A phenylalanine on one of the target's helices sat at the center of this site, ringed by side chains from the first two helices of a 91-residue minibinder. The target was a GreA/GreB family elongation factor from Bacteroidia. All structures and binding effects here were model predictions, and experiments might show otherwise.

Target sequence: MKGNIKITELDYERLNSLISRAKTDSSIEFKNLDVLASEIKRATKVDSKKIEPEFVTMNSVVKVVTVGTNKPMTVKVVYPKDADFKKRHVSIFSPLGSALLGYKVGDTVSFEAPKGEIDIKIESIDYQPESSGDFSL

Starting binder: SIEEKIIKEANDIIELFRKAKNEEEAEDVIDKVLSFFSEDILEKIFKELMEKYKESKNKNGKLRKDLFLLMYLLAKHAKQLREYFDELIKQ

That phenylalanine was the target's F85. Substitutions always refer to the binder, and each round was compared with the template, the best design up to that point.

In round 1, F36I probably impaired binding, according to the model. F36, on helix 2, had reached across target M73, F85, R88, V90 and L96. Isoleucine kept F85 and V90 and added a backbone hydrogen bond with target S91, but lost the rest. The shorter, branched side chain seemed unable to cover this broad, largely nonpolar surface, and F36 stayed.

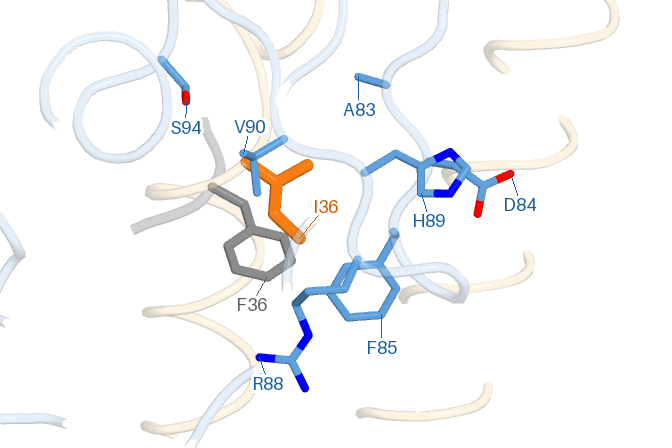
F36I near target F85, R88 and V90, with the old side chain gray, the new one orange and target residues blue. The close-ups each come from a single predicted structure, whose polar contacts are dashed; the text follows the consensus of the predictions, so the two can differ.

In round 2, I13V appeared to boost predicted binding and entered the template. This helix 1 position rested against target F85 both before and after, so the contacts did not explain the gain. Removing one carbon may have eased the fit around the ring.

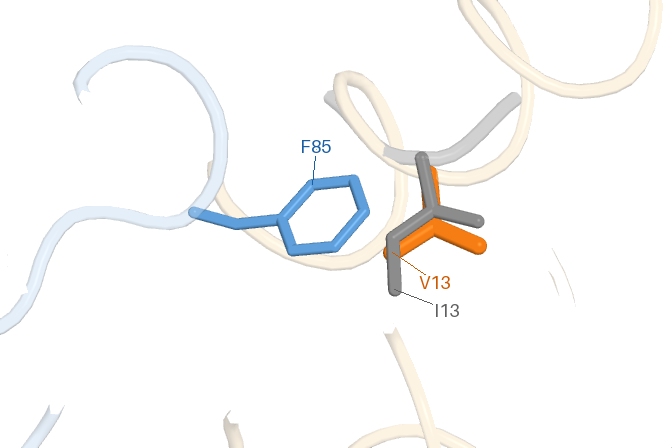
I13V beside target F85.

Swapping in S35A and S38P in round 3 was expected to give a stronger binder, and both were kept. A35, on helix 2, retained serine's backbone hydrogen bond with target L96 and its contact with F111. In the following loop, S38 had met target F93, whereas proline also reached S91 and S94. Binder F36 gained target V75 as well. Alanine suits a helix in nonpolar surroundings and proline stiffens a loop, so either could have helped.

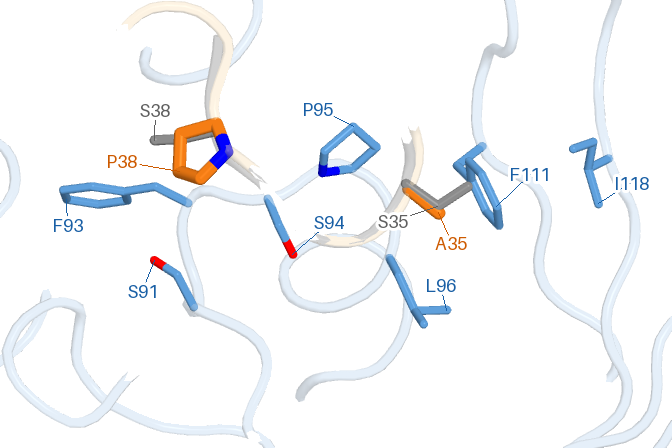
S35A and S38P among target F93, S94, L96 and F111.

In round 4, the pair K5E and D12W was predicted to be detrimental and was dropped. K5, on helix 1, had hydrogen-bonded to the backbone of target P80, K81 and A83, while glutamate found no lasting partner. W12 lay against target K86 as aspartate had, and removed a like-charge pairing with target D84, but binder E15 lost its salt bridge to K86. Either an acid facing backbone carbonyls or the bulk of tryptophan might have been responsible.

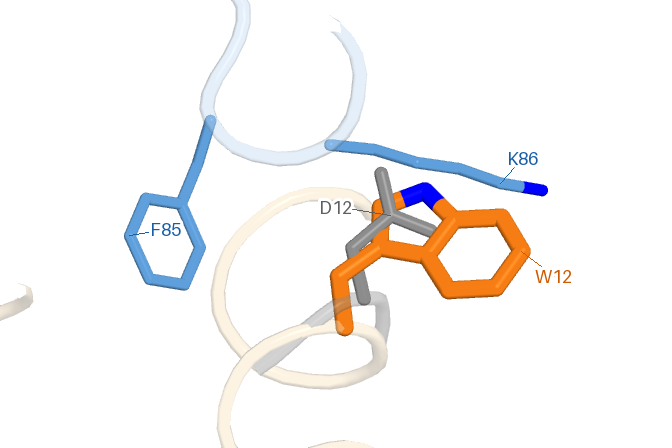
D12W near target F85 and K86.

In round 5, L34F with D40E was computed to be favorable, and this variant became the template. On helix 2, L34 had touched target P114, and phenylalanine extended to K115 too. On helix 3, D40 had met target I28, while the longer glutamate added F30 and a hydrogen bond to the backbone of target K31. Aromatic rings sit well against proline, but this round alone could not apportion the credit.

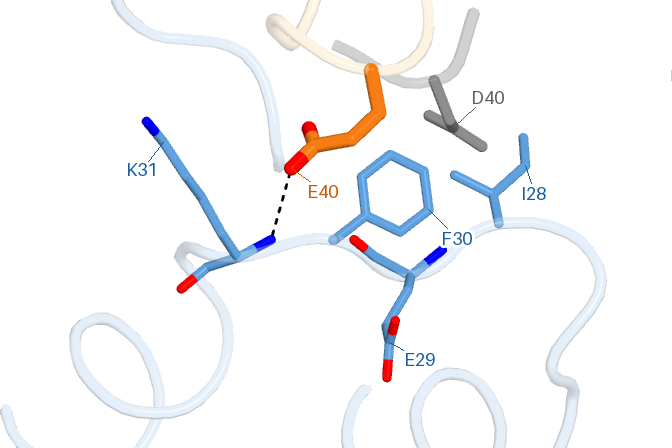
D40E beside target I28, F30 and K31.

In round 6, the variant carrying F37V and P38G was predicted to bind less favorably than the template and was set aside. F37 had leaned on target F85, and P38 on target F30, F93 and S94. Valine only grazed F85, S94 and P95, and glycine only brushed P95. The loop had given up nonpolar surface and probably rigidity too.

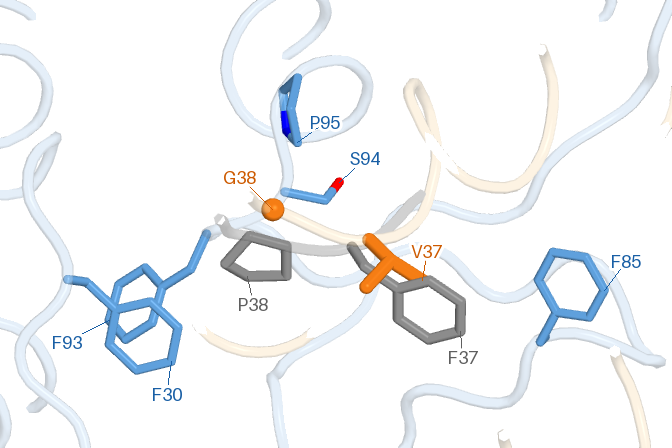
F37V and P38G near target F30, F85, F93 and S94.

In round 7, E40D probably made no difference to predicted binding, and E40 stayed. Aspartate lost target F30 and the hydrogen bond to target K31, and hardly reached target I28. Since this undid half of round 5 at no evident cost, L34F was the likelier source of that gain.

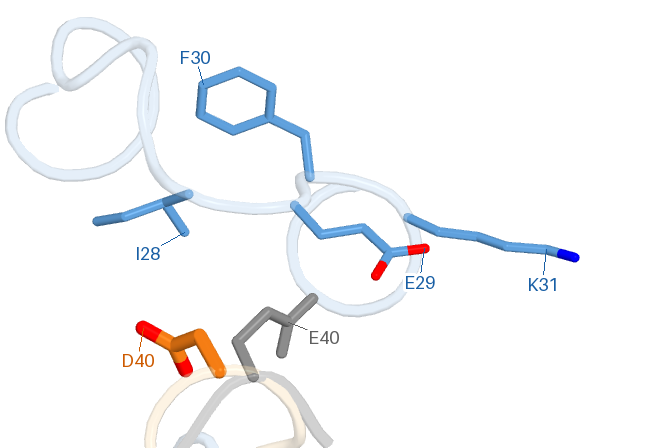
E40D beside target I28, F30 and K31.

In round 8, K8L appeared neutral in the model and was not adopted. Lysine on helix 1 had formed a salt bridge with target D84, whereas leucine had no steady partner. The bridge may have been worth little, as is common where water competes for the charges.

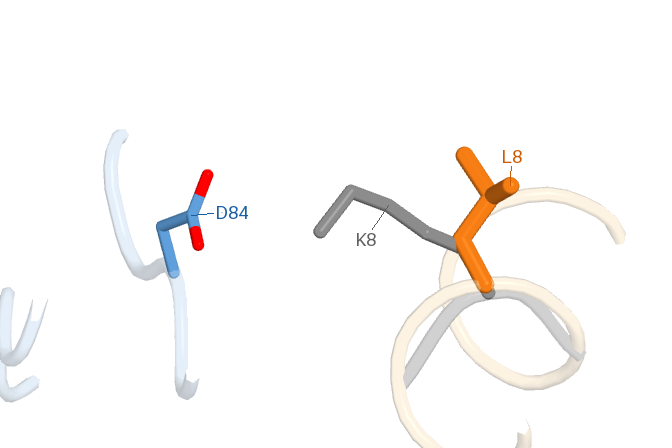
K8L near target D84.

Swapping in E55K and H77D in round 9 was expected to leave an equally good binder, so neither was kept. Position 55, on helix 3, had no lasting target contact in either form. H77, on helix 4, had touched target P114 and K115. Aspartate gave up P114 and formed a salt bridge with K115, perhaps an even trade.

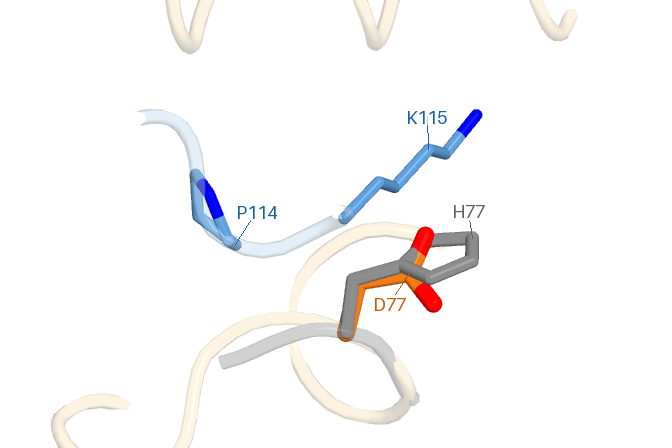
H77D near target P114 and K115.

In round 10, D31Q with F37I was likely neutral relative to the template, by prediction, and was not carried forward. Glutamine lost the salt bridge from binder D31, on helix 2, to target K115, while isoleucine preserved the loop's contact with target F85. Neither that charge nor an aromatic ring at 37 seemed essential.

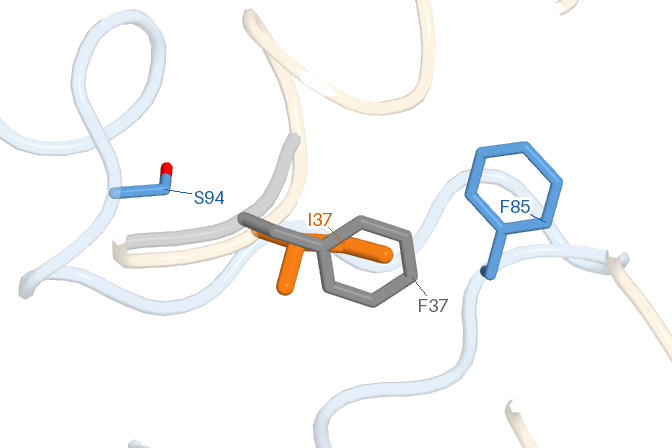
F37I near target F85 and S94.

In round 11, F37V alone was computed to be neutral, and F37 remained. As in round 6, valine traded firm contact with target F85 for glancing contacts with F85, S94 and P95. The earlier loss therefore pointed to P38G, either by itself or combined with the smaller neighbor.

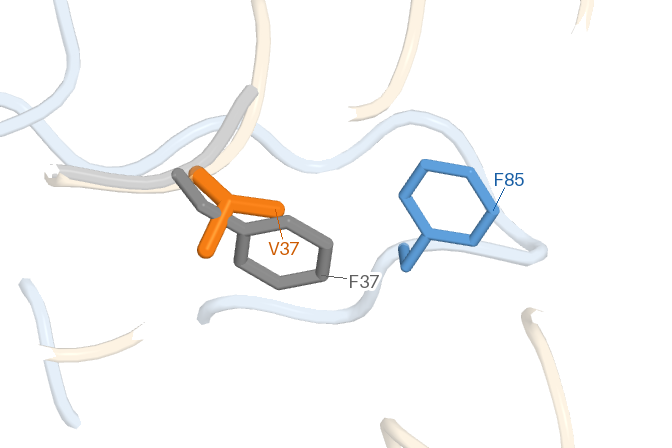
F37V beside target F85.

In round 12, the A35V variant was modelled to bind as favorably as the template and did not replace it. Valine kept alanine's contacts with target L96 and F111, along with the hydrogen bond to L96, which needs only the backbone. There seemed to be room for a little more bulk, but no reward for it.

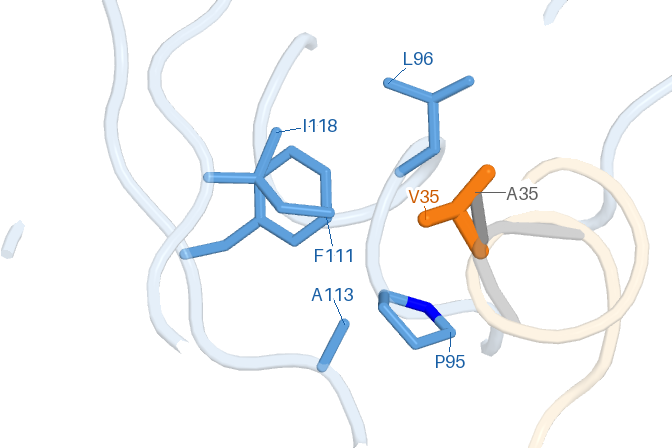
A35V among target P95, L96 and F111.

In round 13, E15Y with E27Q probably left modelled binding unchanged, and both were discarded. Tyrosine on helix 1 lay against target K86 in place of a salt bridge. Glutamine on helix 2 lost the bridge to target K115, and binder D31 lost its own. These charge pairs looked dispensable, although tyrosine's contact may have compensated.

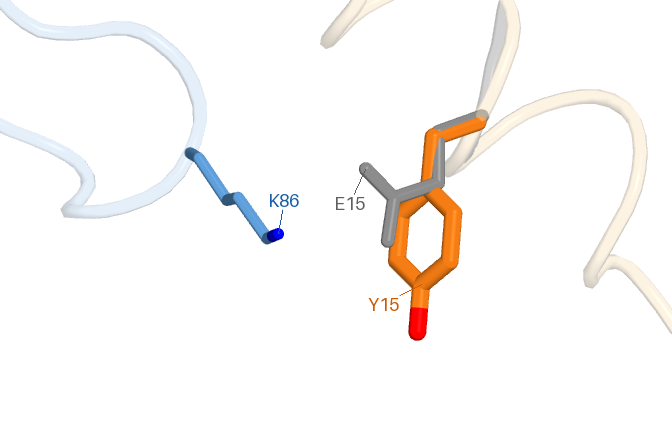
E15Y beside target K86.

In round 14, K5F appeared neutral for predicted binding, and K5 was retained. Phenylalanine still touched target A83 but could not make lysine's hydrogen bonds to the backbone of P80, K81 and A83. Losing those bonds was thus an unlikely sole explanation for round 4, leaving the added negative charge or W12 as suspects.

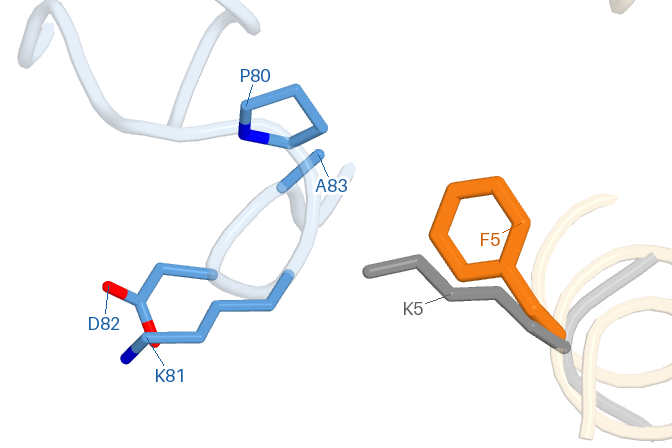
K5F near target P80, K81 and A83.

Swapping in E39Q in round 15 was expected to give an equally good binder, and the template stood. Glutamate on helix 3 had formed a salt bridge with target K31, while glutamine held no steady contact. This charge pair, too, seemed to contribute little.

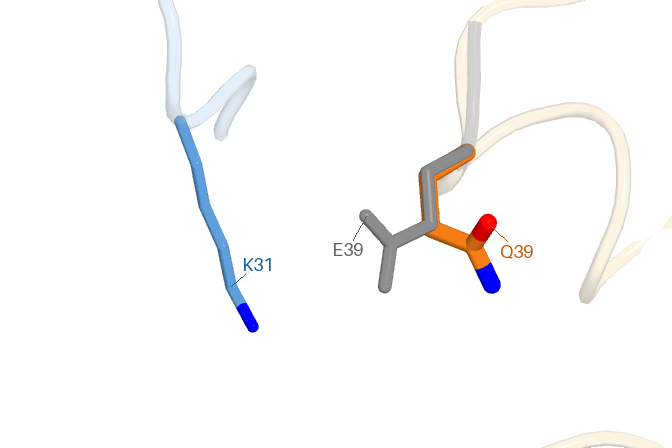
E39Q near target K31.

In round 16, H77D alone was predicted to be neutral and was not taken up. Aspartate again lost target P114 and kept K115, this time without the salt bridge of round 9. The similar outcomes suggested that the bridge mattered little.

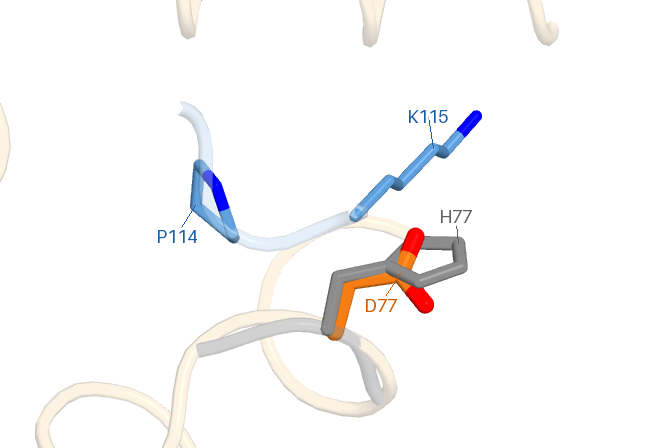
H77D beside target P114 and K115.

In round 17, K32D was computed to be neutral, so K32 stayed. Lysine on helix 2 had lain against target M73 and F85. Aspartate kept F85 and formed salt bridges with target K71 and R88, but lost M73, and binder E24 lost its bridge to K71. Better charge matching may have been offset by those losses.

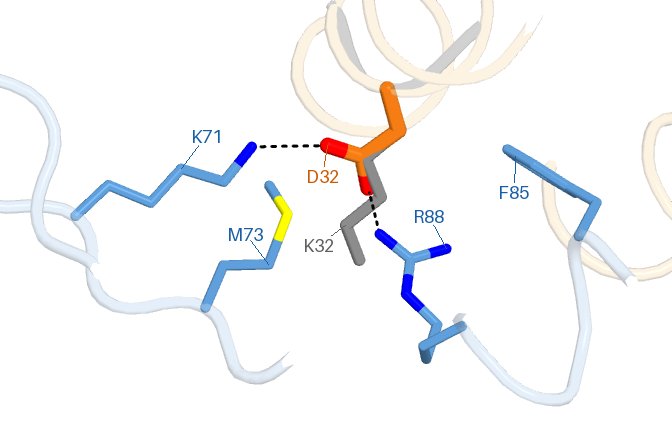
K32D among target K71, M73, F85 and R88.

In round 18, the variant with I2L and E40D was predicted to bind as favorably as the template and was not kept. Leucine on helix 1 lost isoleucine's contact with target I28, and aspartate retained only target F30. Binder I41 and K44 also lost their contacts with that target loop, which suggested that a close fit there was optional.

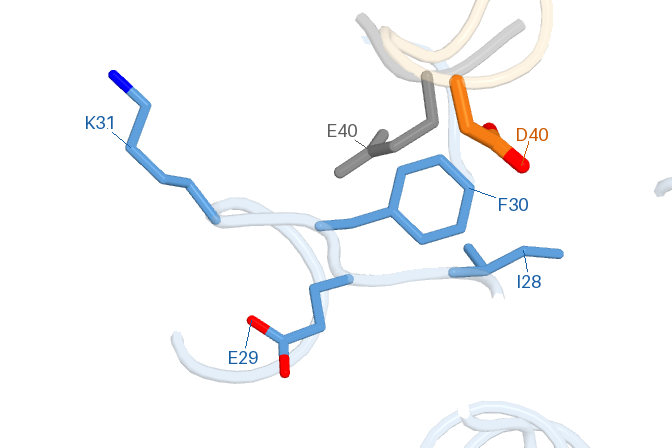
E40D near target I28, F30 and K31.

The best design overall was the template from round 5, carrying I13V, L34F, S35A, S38P and D40E. It was predicted to bind far better than the starting binder, with a confidently modelled interface.

Final binder: SIEEKIIKEANDVIELFRKAKNEEEAEDVIDKVFAFFPEEILEKIFKELMEKYKESKNKNGKLRKDLFLLMYLLAKHAKQLREYFDELIKQ

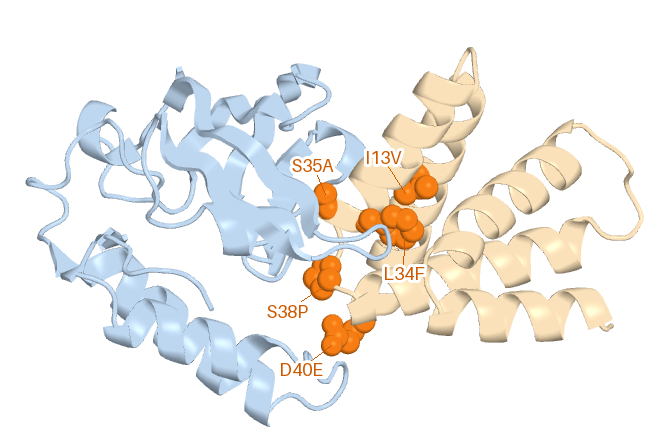
The final complex, with the target pale blue, the binder pale orange and side chains that differ from the start as orange spheres.

For this target, the predictions favored a closely fitted nonpolar core. Binder position 36 did better with a broad aromatic ring, spanning target M73, V75, F85, V90 and L96, and position 13 preferred valine to isoleucine against F85. Phenylalanine at 34, against target P114, was the probable source of another gain. Alanine at 35, beside target L96 and F111, and proline at 38, against target F93 and S94, helped as a pair, and valine served equally at 35. Position 37 accepted smaller nonpolar side chains while P38 was present.

The predictions argued against isoleucine at 36, glycine at 38 alongside valine at 37, and glutamate at 5 together with tryptophan at 12. The salt bridges tested around the rim, to target K31, K71, D84, K86, R88 and K115, could be lost or added with little modelled effect, so the predictions favored refining the core's shape over adding charge pairs.